Scientist: The target is PTS sugar transporter subunit IIB from Dielma fastidiosa.

Target sequence: MNILLCCSGGFSTSLVVSKMKEAAKQKGVDCRIWAVGEKDIDENLPKADIVMLAPQIAYRAGDFELRCRQADKKFVMIGQLDYGRCNGENILTQALEALS

Starting minibinder: GKMTLKELYEFIKELMKDEDIRRVFEEGDDDEEAYNKLANAVLKELRKFTLKELKEEAKEAMKIYGEEDPDNSDYIVLLNALDQEIARKEHQ

Predicted structure:
């Protein structure tokens, strides 16, 4: 399964992705996890099964949710607590539940 | 006045002494109001910085605090707040 995070390209996003990859390894989940800035969503959307939007760019939620729906892709907002604490396990779990 | 990076880091440590805030990070308490109290206090101080300064401070924070302990809650809060204010300024 392919999990795409959409962010502002900020410095904390790489830590979130790293924590999600650690959680995937510990759970034995075979997945691809990567992050792109909001300008790169169109090129990456075909490759994704789910798009997870960082709370720092929550103002893009309406637009990205529509794009995901039109492409038959899952869309979720990452919660402020999970993102702010870099809780990669909870964020990964949110993605897995949305795809189940 | 505008805080230095070290003063911001120490400011976060002081805010973490609040029991409701401490429980969010040390015990995993899902108290969003307590989290927002911390985050908003830090963001208020960061609004005094220019976009260029915020990017420089984020890189410096990773060098000083991220290399020492990337899992430290004070560092995670600092880095996330810097990113959030950078994003806000880039889109305002």
């Amino acid at each position: 399964m392919n999990i795409l995070l959409c962010c502002s390209g900020g410095f904390s996003t790489s830590l979130v992705v790293s924590k999600m990859k650690e959680a995937a390894k510990q759970k034995g989940v075979d997945c691809r996890i990567w992050a792109v800035g909001e300008k790169d969503i169109d090129e990456n959307l075909p490759k994704a099964d789910i798009v997870m939007l960082a709370p720092q760019i929550a103002y893009r939620a309406g637009d990205f949710e529509l794009r995901c729906r039109q492409a038959d892709k899952k869309f979720v907002m990452i919660g402020q607590l999970d993102y702010g604490r870099c809780n990669g396990e909870n964020i990964l779990t949110q993605a897995l539940e949305a795809l189940s | 006045g505008k805080m230095t990076l070290k003063e911001l880091y120490e400011f976060i440590k002081e805010l973490m002494k609040d029991e409701d805030i401490r429980r969010v990070f040390e015990e995993g308490d899902d108290d969003e109001e307590a989290y927002n109290k911390l985050a908003n206090a830090v963001l208020k101080e960061l609004r005094k910085f220019t976009l260029k300064e915020l990017k420089e401070e984020a890189k410096e924070a990773m060098k000083i605090y991220g290399e020492e302990d990337p899992d430290n809650s004070d560092y995670i809060v600092l880095l996330n707040a810097l990113d959030q204010e950078i994003a806000r300024k880039e889109h305002q």

Colleague: All structures and binding effects here are computed, and none has been checked by experiment.

Scientist: The first step makes D31V and M62L. The binder's loop residue Asp31 grazes target Leu81, and its Met62, in helix 4, rests on target Phe11. Where does this variant stand against the start?

Colleague: Far behind in predicted binding. Val31 meets Leu81, but Leu62 hardly reaches Phe11. The binder's Asp29 and Asp30 lose their bonds to target Arg85, and its Glu32 leaves Leu81, probably outweighing the gains.

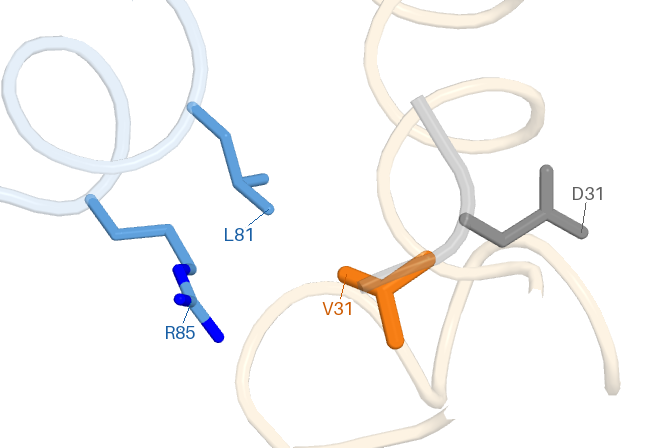
D31V near target Leu81 and Arg85, with the old side chain gray, the new one orange and target residues blue. Throughout, dashed lines are the polar contacts of just the one model drawn; only those that persist from model to model count as bonds in the text.

Scientist: The binder's Glu32, in helix 3, lies against target Leu81, and its Gln84, in helix 5, against target Gln56. How would E32Y with Q84M alter the interaction?

Colleague: It likely wouldn't, by the predictions, so the start remains the current lead. Both replacements keep the same partners, which may be why, although binder Ala87 also settles against Gln56.

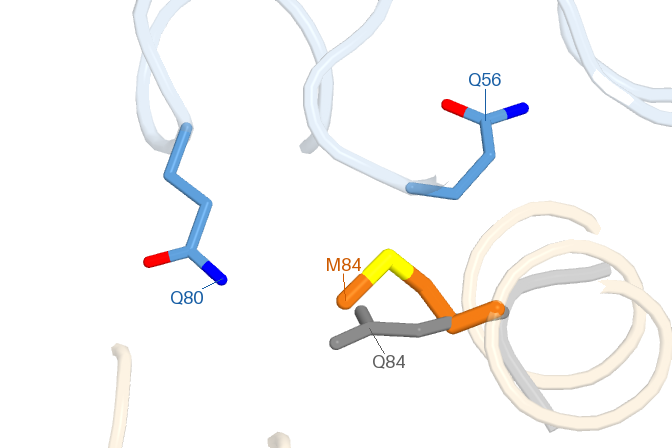
Q84M with target Gln56 and Gln80.

Scientist: Y35R replaces a helix 3 ring touching target Gln80, Leu81 and Gly84, while Q84V shortens the side chain at target Gln56. What's the binding verdict?

Colleague: Unfavorable: much weaker predicted binding. No reliable bound arrangement emerges, so there are no new contacts to read. Losing the ring's broad surface could matter, but so could putting valine, a poor helix former, in helix 5.

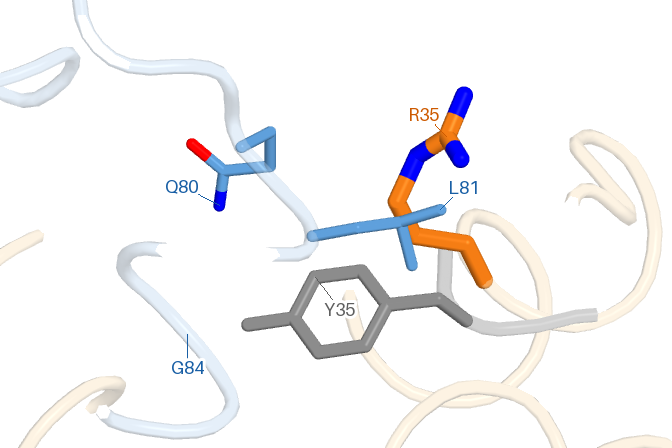
Y35R laid onto the earlier design's pose, with target Gln80, Leu81 and Gly84.

Scientist: Next come D71G and A87I. The binder's loop Asp71 forms a salt bridge with target Lys19, and its Ala87, in helix 5, skims target Ser8 and Gln56. The predicted consequence?

Colleague: Decline. Ile87 fits more closely against Ser8 and Gln56, but glycine cannot make the salt bridge and may loosen the loop.

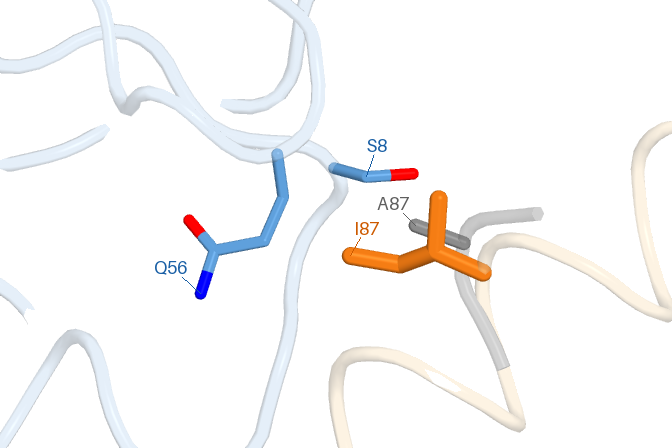
A87I with target Ser8 and Gln56.

Scientist: D31V and P70V alter loop residues that brush target Leu81 and Leu15, respectively. Where does that pair stand against the current lead?

Colleague: Far behind, as modelled. Val70 contacts target Leu15 and Lys19, but Val31 finds no steady partner. Again the binder's Asp29 and Asp30 release target Arg85, and its Glu32 leaves Leu81. Both D31V variants share these losses, suggesting that Asp31 helps shape its loop.

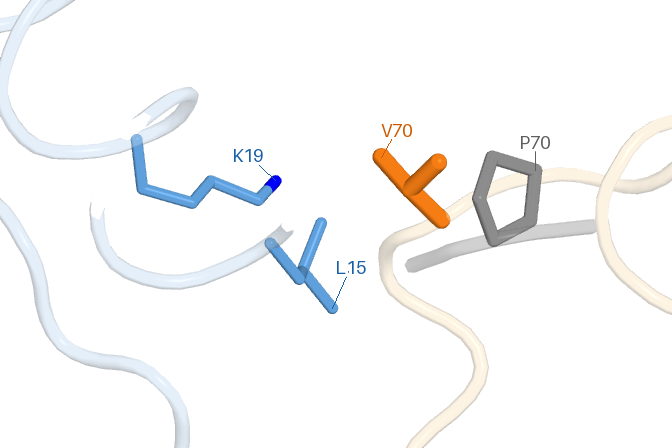
P70V with target Leu15 and Lys19.

Scientist: Binder Val24, in helix 2, touches target Arg85 and hydrogen-bonds to it through the backbone. What would V24F do alongside E32S, at the contact with target Leu81?

Colleague: It would greatly weaken predicted binding. Phe24 touches Leu81 and Arg85 but loses the backbone bond, and binder Ile76 leaves Arg85. Ser32 still meets Leu81. A looser hold on Arg85 may outweigh the hydrogen bonds gained elsewhere.

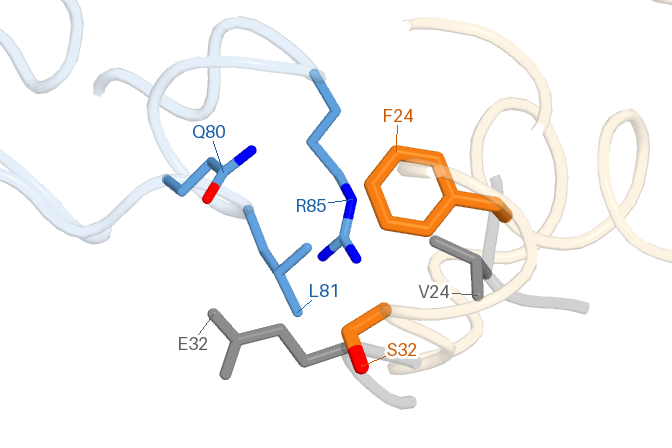
V24F and E32S with target Gln80, Leu81 and Arg85.

Scientist: And the verdict on V24F with I86L, where the helix 5 isoleucine leans on target Phe11?

Colleague: Indifferent: no real difference is predicted. Leu86 retains Phe11, and this time Phe24 keeps the backbone bond to target Arg85. Phenylalanine can apparently fit, which casts suspicion on E32S, or its pairing with V24F, in the previous step.

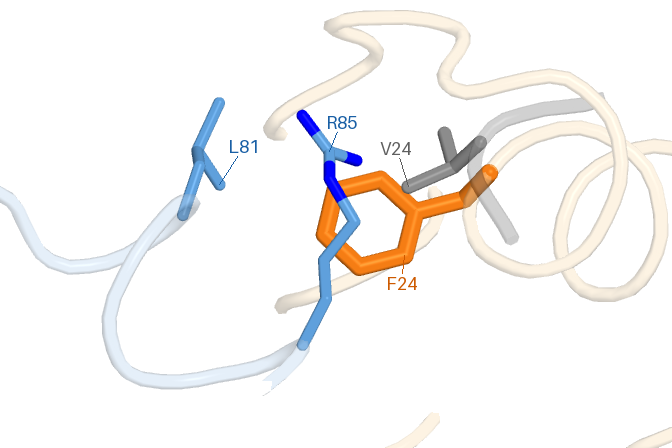
V24F with target Leu81 and Arg85.

Scientist: The binder's Pro70 lightly touches target Leu15, and its His91, in helix 5, lies against target Tyr59. A verdict on P70I with H91D?

Colleague: Decline, in the predictions. Ile70 reaches target Lys19, but Asp91 nearly loses Tyr59. A short carboxylate is probably a poorer partner for that ring than histidine, though removing proline may also cost something.

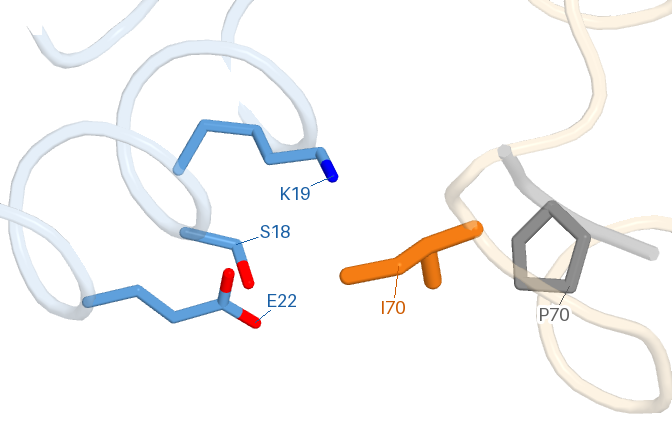
P70I with target Ser18, Lys19 and Glu22.

Scientist: Y75F and Q84W are both in helix 5, where Tyr75 has no lasting target contact and Gln84 meets target Gln56. Where does this variant stand?

Colleague: Ahead in predicted binding, so it becomes the current lead. Trp84 spreads across target Pro55, Gln56 and Gln80, while Phe75 just grazes target Leu15. The broad indole plausibly covers surface that glutamine and methionine miss, though neither change is tested alone.

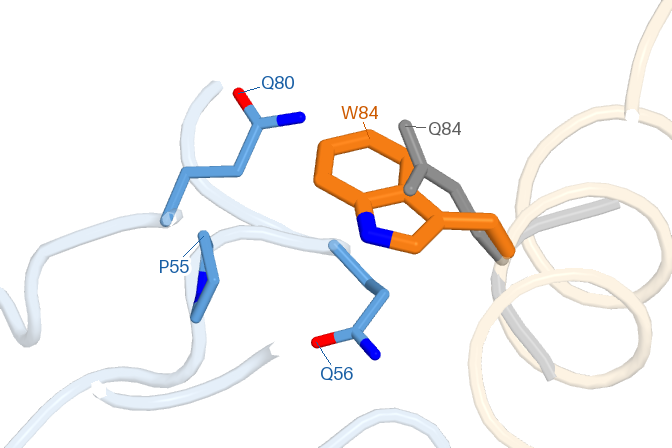
Q84W with target Pro55, Gln56 and Gln80.

Scientist: The binder's Ala39, in helix 3, has no steady partner, and its Ala58, in helix 4, touches target Phe11. How would A39K with A58G affect the interaction?

Colleague: It is expected to strengthen it, and both changes join the current lead. Lys39 hydrogen-bonds to target Gln80, as binder Glu32 now does, and binder Gly28 gains a backbone bond to target Arg85. The binder's Gly58 and Met62 have little contact with Phe11. The added polar bonds may more than compensate, but the credit belongs to the pair.

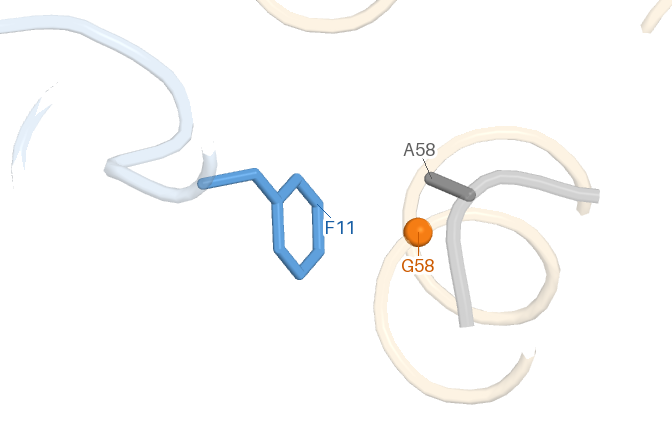
A58G with target Phe11.

Scientist: What's the verdict on E32D with H91Y? Glu32 now contacts target Gln80 and Leu81, and His91 still meets target Tyr59.

Colleague: Indifferent: computed binding is about the same, so neither is kept. Asp32 preserves the hydrogen bond and packing, and Tyr91 offers Tyr59 another ring, so both seem to do the old jobs.

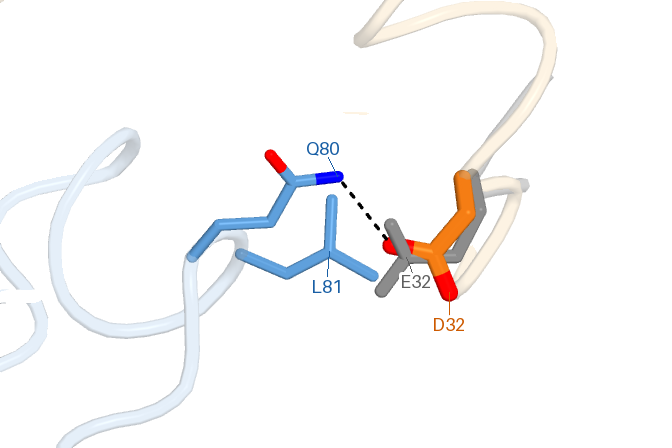
E32D with target Gln80 and Leu81.

Scientist: Binder Asn36, in helix 3, hydrogen-bonds to target Gln80, and binder Lys59, in helix 4, lies along target Phe11. What effect is predicted for N36E with K59R?

Colleague: None. Glu36 also bonds to Gln80, and Arg59 stays on Phe11, presumably because either long side chain can cover the ring.

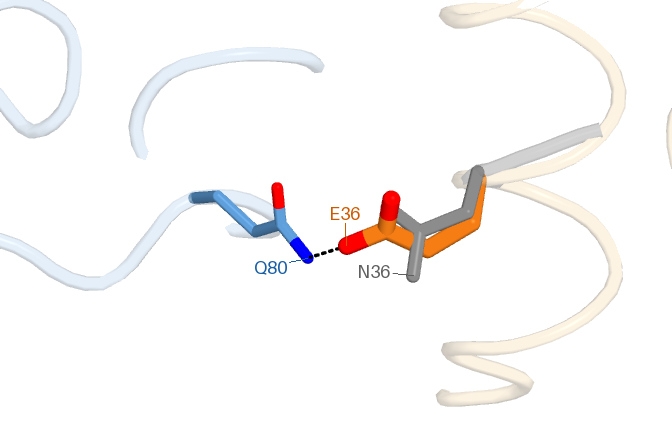
N36E with target Gln80.

Scientist: In helix 5, Asn80 touches target Ser12, and His91 touches target Tyr59. Where do N80R and H91F leave the binder?

Colleague: Far behind the current lead in predicted binding. The binder shifts: Arg80 bonds to the backbone of target Gly84, and Phe91 loses Tyr59. Despite new contacts elsewhere, the binder's Val24, Phe25 and Gly28 all release target Arg85. Arginine may be too large for position 80 in the original arrangement.

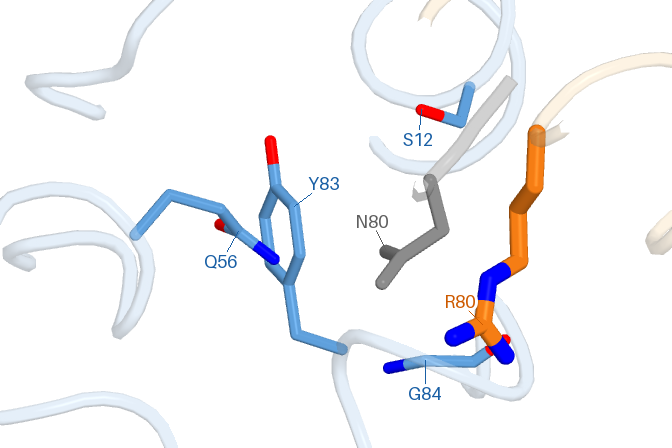
N80R with target Ser12, Gln56, Tyr83 and Gly84.

Scientist: Binder Gly58 scarcely reaches target Phe11. Binder Asp83, in helix 5, hydrogen-bonds to target Ser8, Ser12 and the backbone from Gly10 to Ser12. How would G58R with D83G affect binding?

Colleague: It would weaken it sharply, according to the predictions, which give no dependable placement for the binder. A carboxylate suits a loop of backbone amides, so removing it probably removes an anchor. Arg58 might also crowd Phe11.

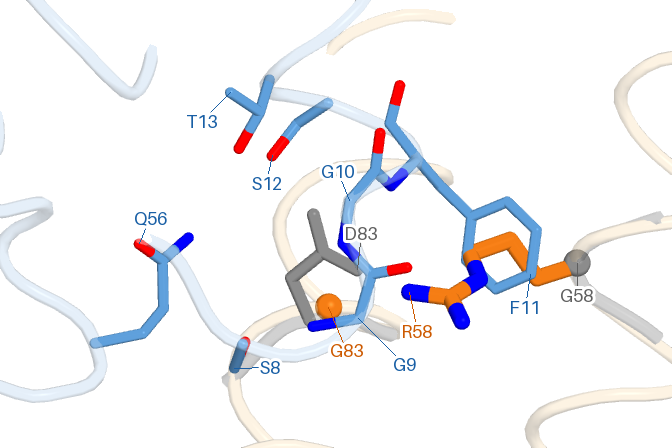
D83G and G58R laid onto the earlier design's pose, with target Ser8 through Thr13 and Gln56.

Scientist: Binder Lys59 rests on target Phe11, and binder Leu79, in helix 5, on target Phe11, Ser12 and Leu15. What's the verdict on K59H with L79I?

Colleague: Indifferent: predicted binding holds about steady, and the current lead stays. His59 and Ile79 keep those partners, suggesting that this patch tolerates some variation in shape.

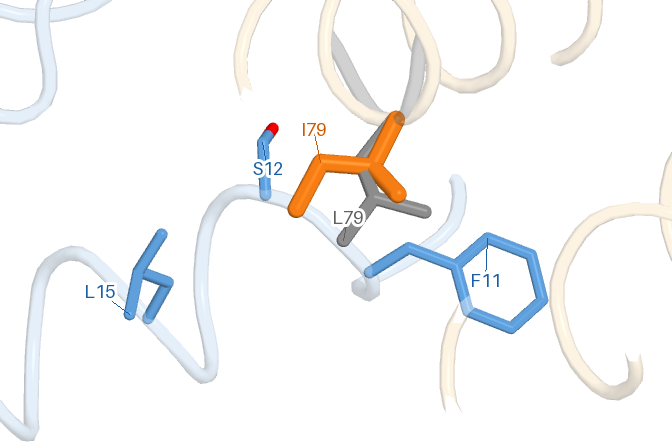
L79I with target Phe11, Ser12 and Leu15.

Scientist: The binder's loop Asp30 touches target Leu81 and forms a salt bridge with target Arg85, while its Asn80 meets target Ser12. A verdict on the effect of D30N with N80D?

Colleague: None, as computed. Asn30 trades the salt bridge for a hydrogen bond. Asp80 bonds to target Gln56, makes a backbone bond with Ser12 and touches target Gly84. Gains and losses may roughly cancel.

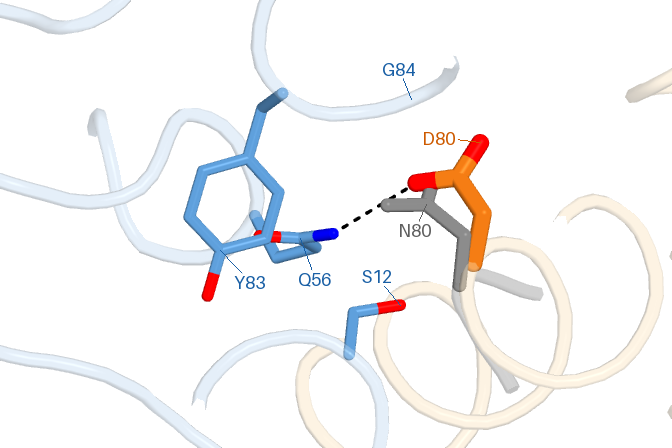
N80D with target Ser12, Gln56, Tyr83 and Gly84.

Scientist: Which design comes out best overall?

Colleague: The one carrying A39K, A58G, Y75F and Q84W, which is predicted to bind better than the start, with a confidently modelled interface.

Final sequence: GKMTLKELYEFIKELMKDEDIRRVFEEGDDDEEAYNKLKNAVLKELRKFTLKELKEEGKEAMKIYGEEDPDNSDFIVLLNALDWEIARKEHQ

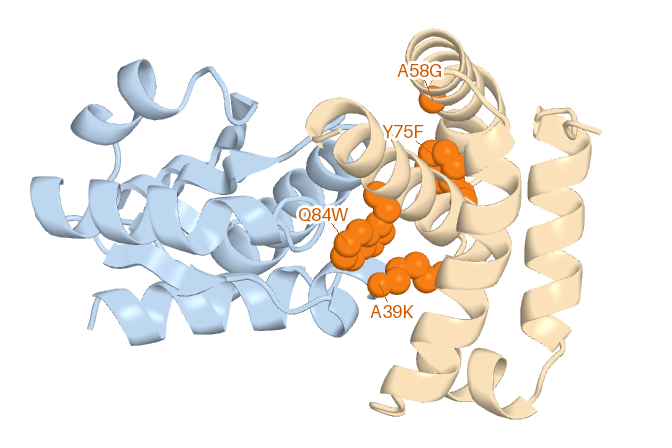
The final complex, with the target pale blue, the binder pale orange and side chains that differ from the start as orange spheres.

Scientist: So what does this target want from a binder?

Colleague: The predictions favor Asp83 against the target's Gly10 to Ser12 backbone, Tyr35 across target Gln80, Leu81 and Gly84, and binder residues 24 to 30 holding target Arg85. They also favor a broad ring at binder position 84 over target Pro55 and Gln56, and hydrogen-bonding side chains at 32, 36 and 39 around target Gln80. Leucine or isoleucine at 79 and 86 suits target Phe11, histidine or tyrosine at 91 suits target Tyr59, and an acid at 71 complements target Lys19.

Because the changes come in pairs, these assignments are inferences. With that caution, the predictions argue against valine at binder position 31, serine at 32, arginine at 35 or 80, aspartate at 91, and glycine at 71 or 83, and against extra packing that comes at the expense of the bonds to target Arg85.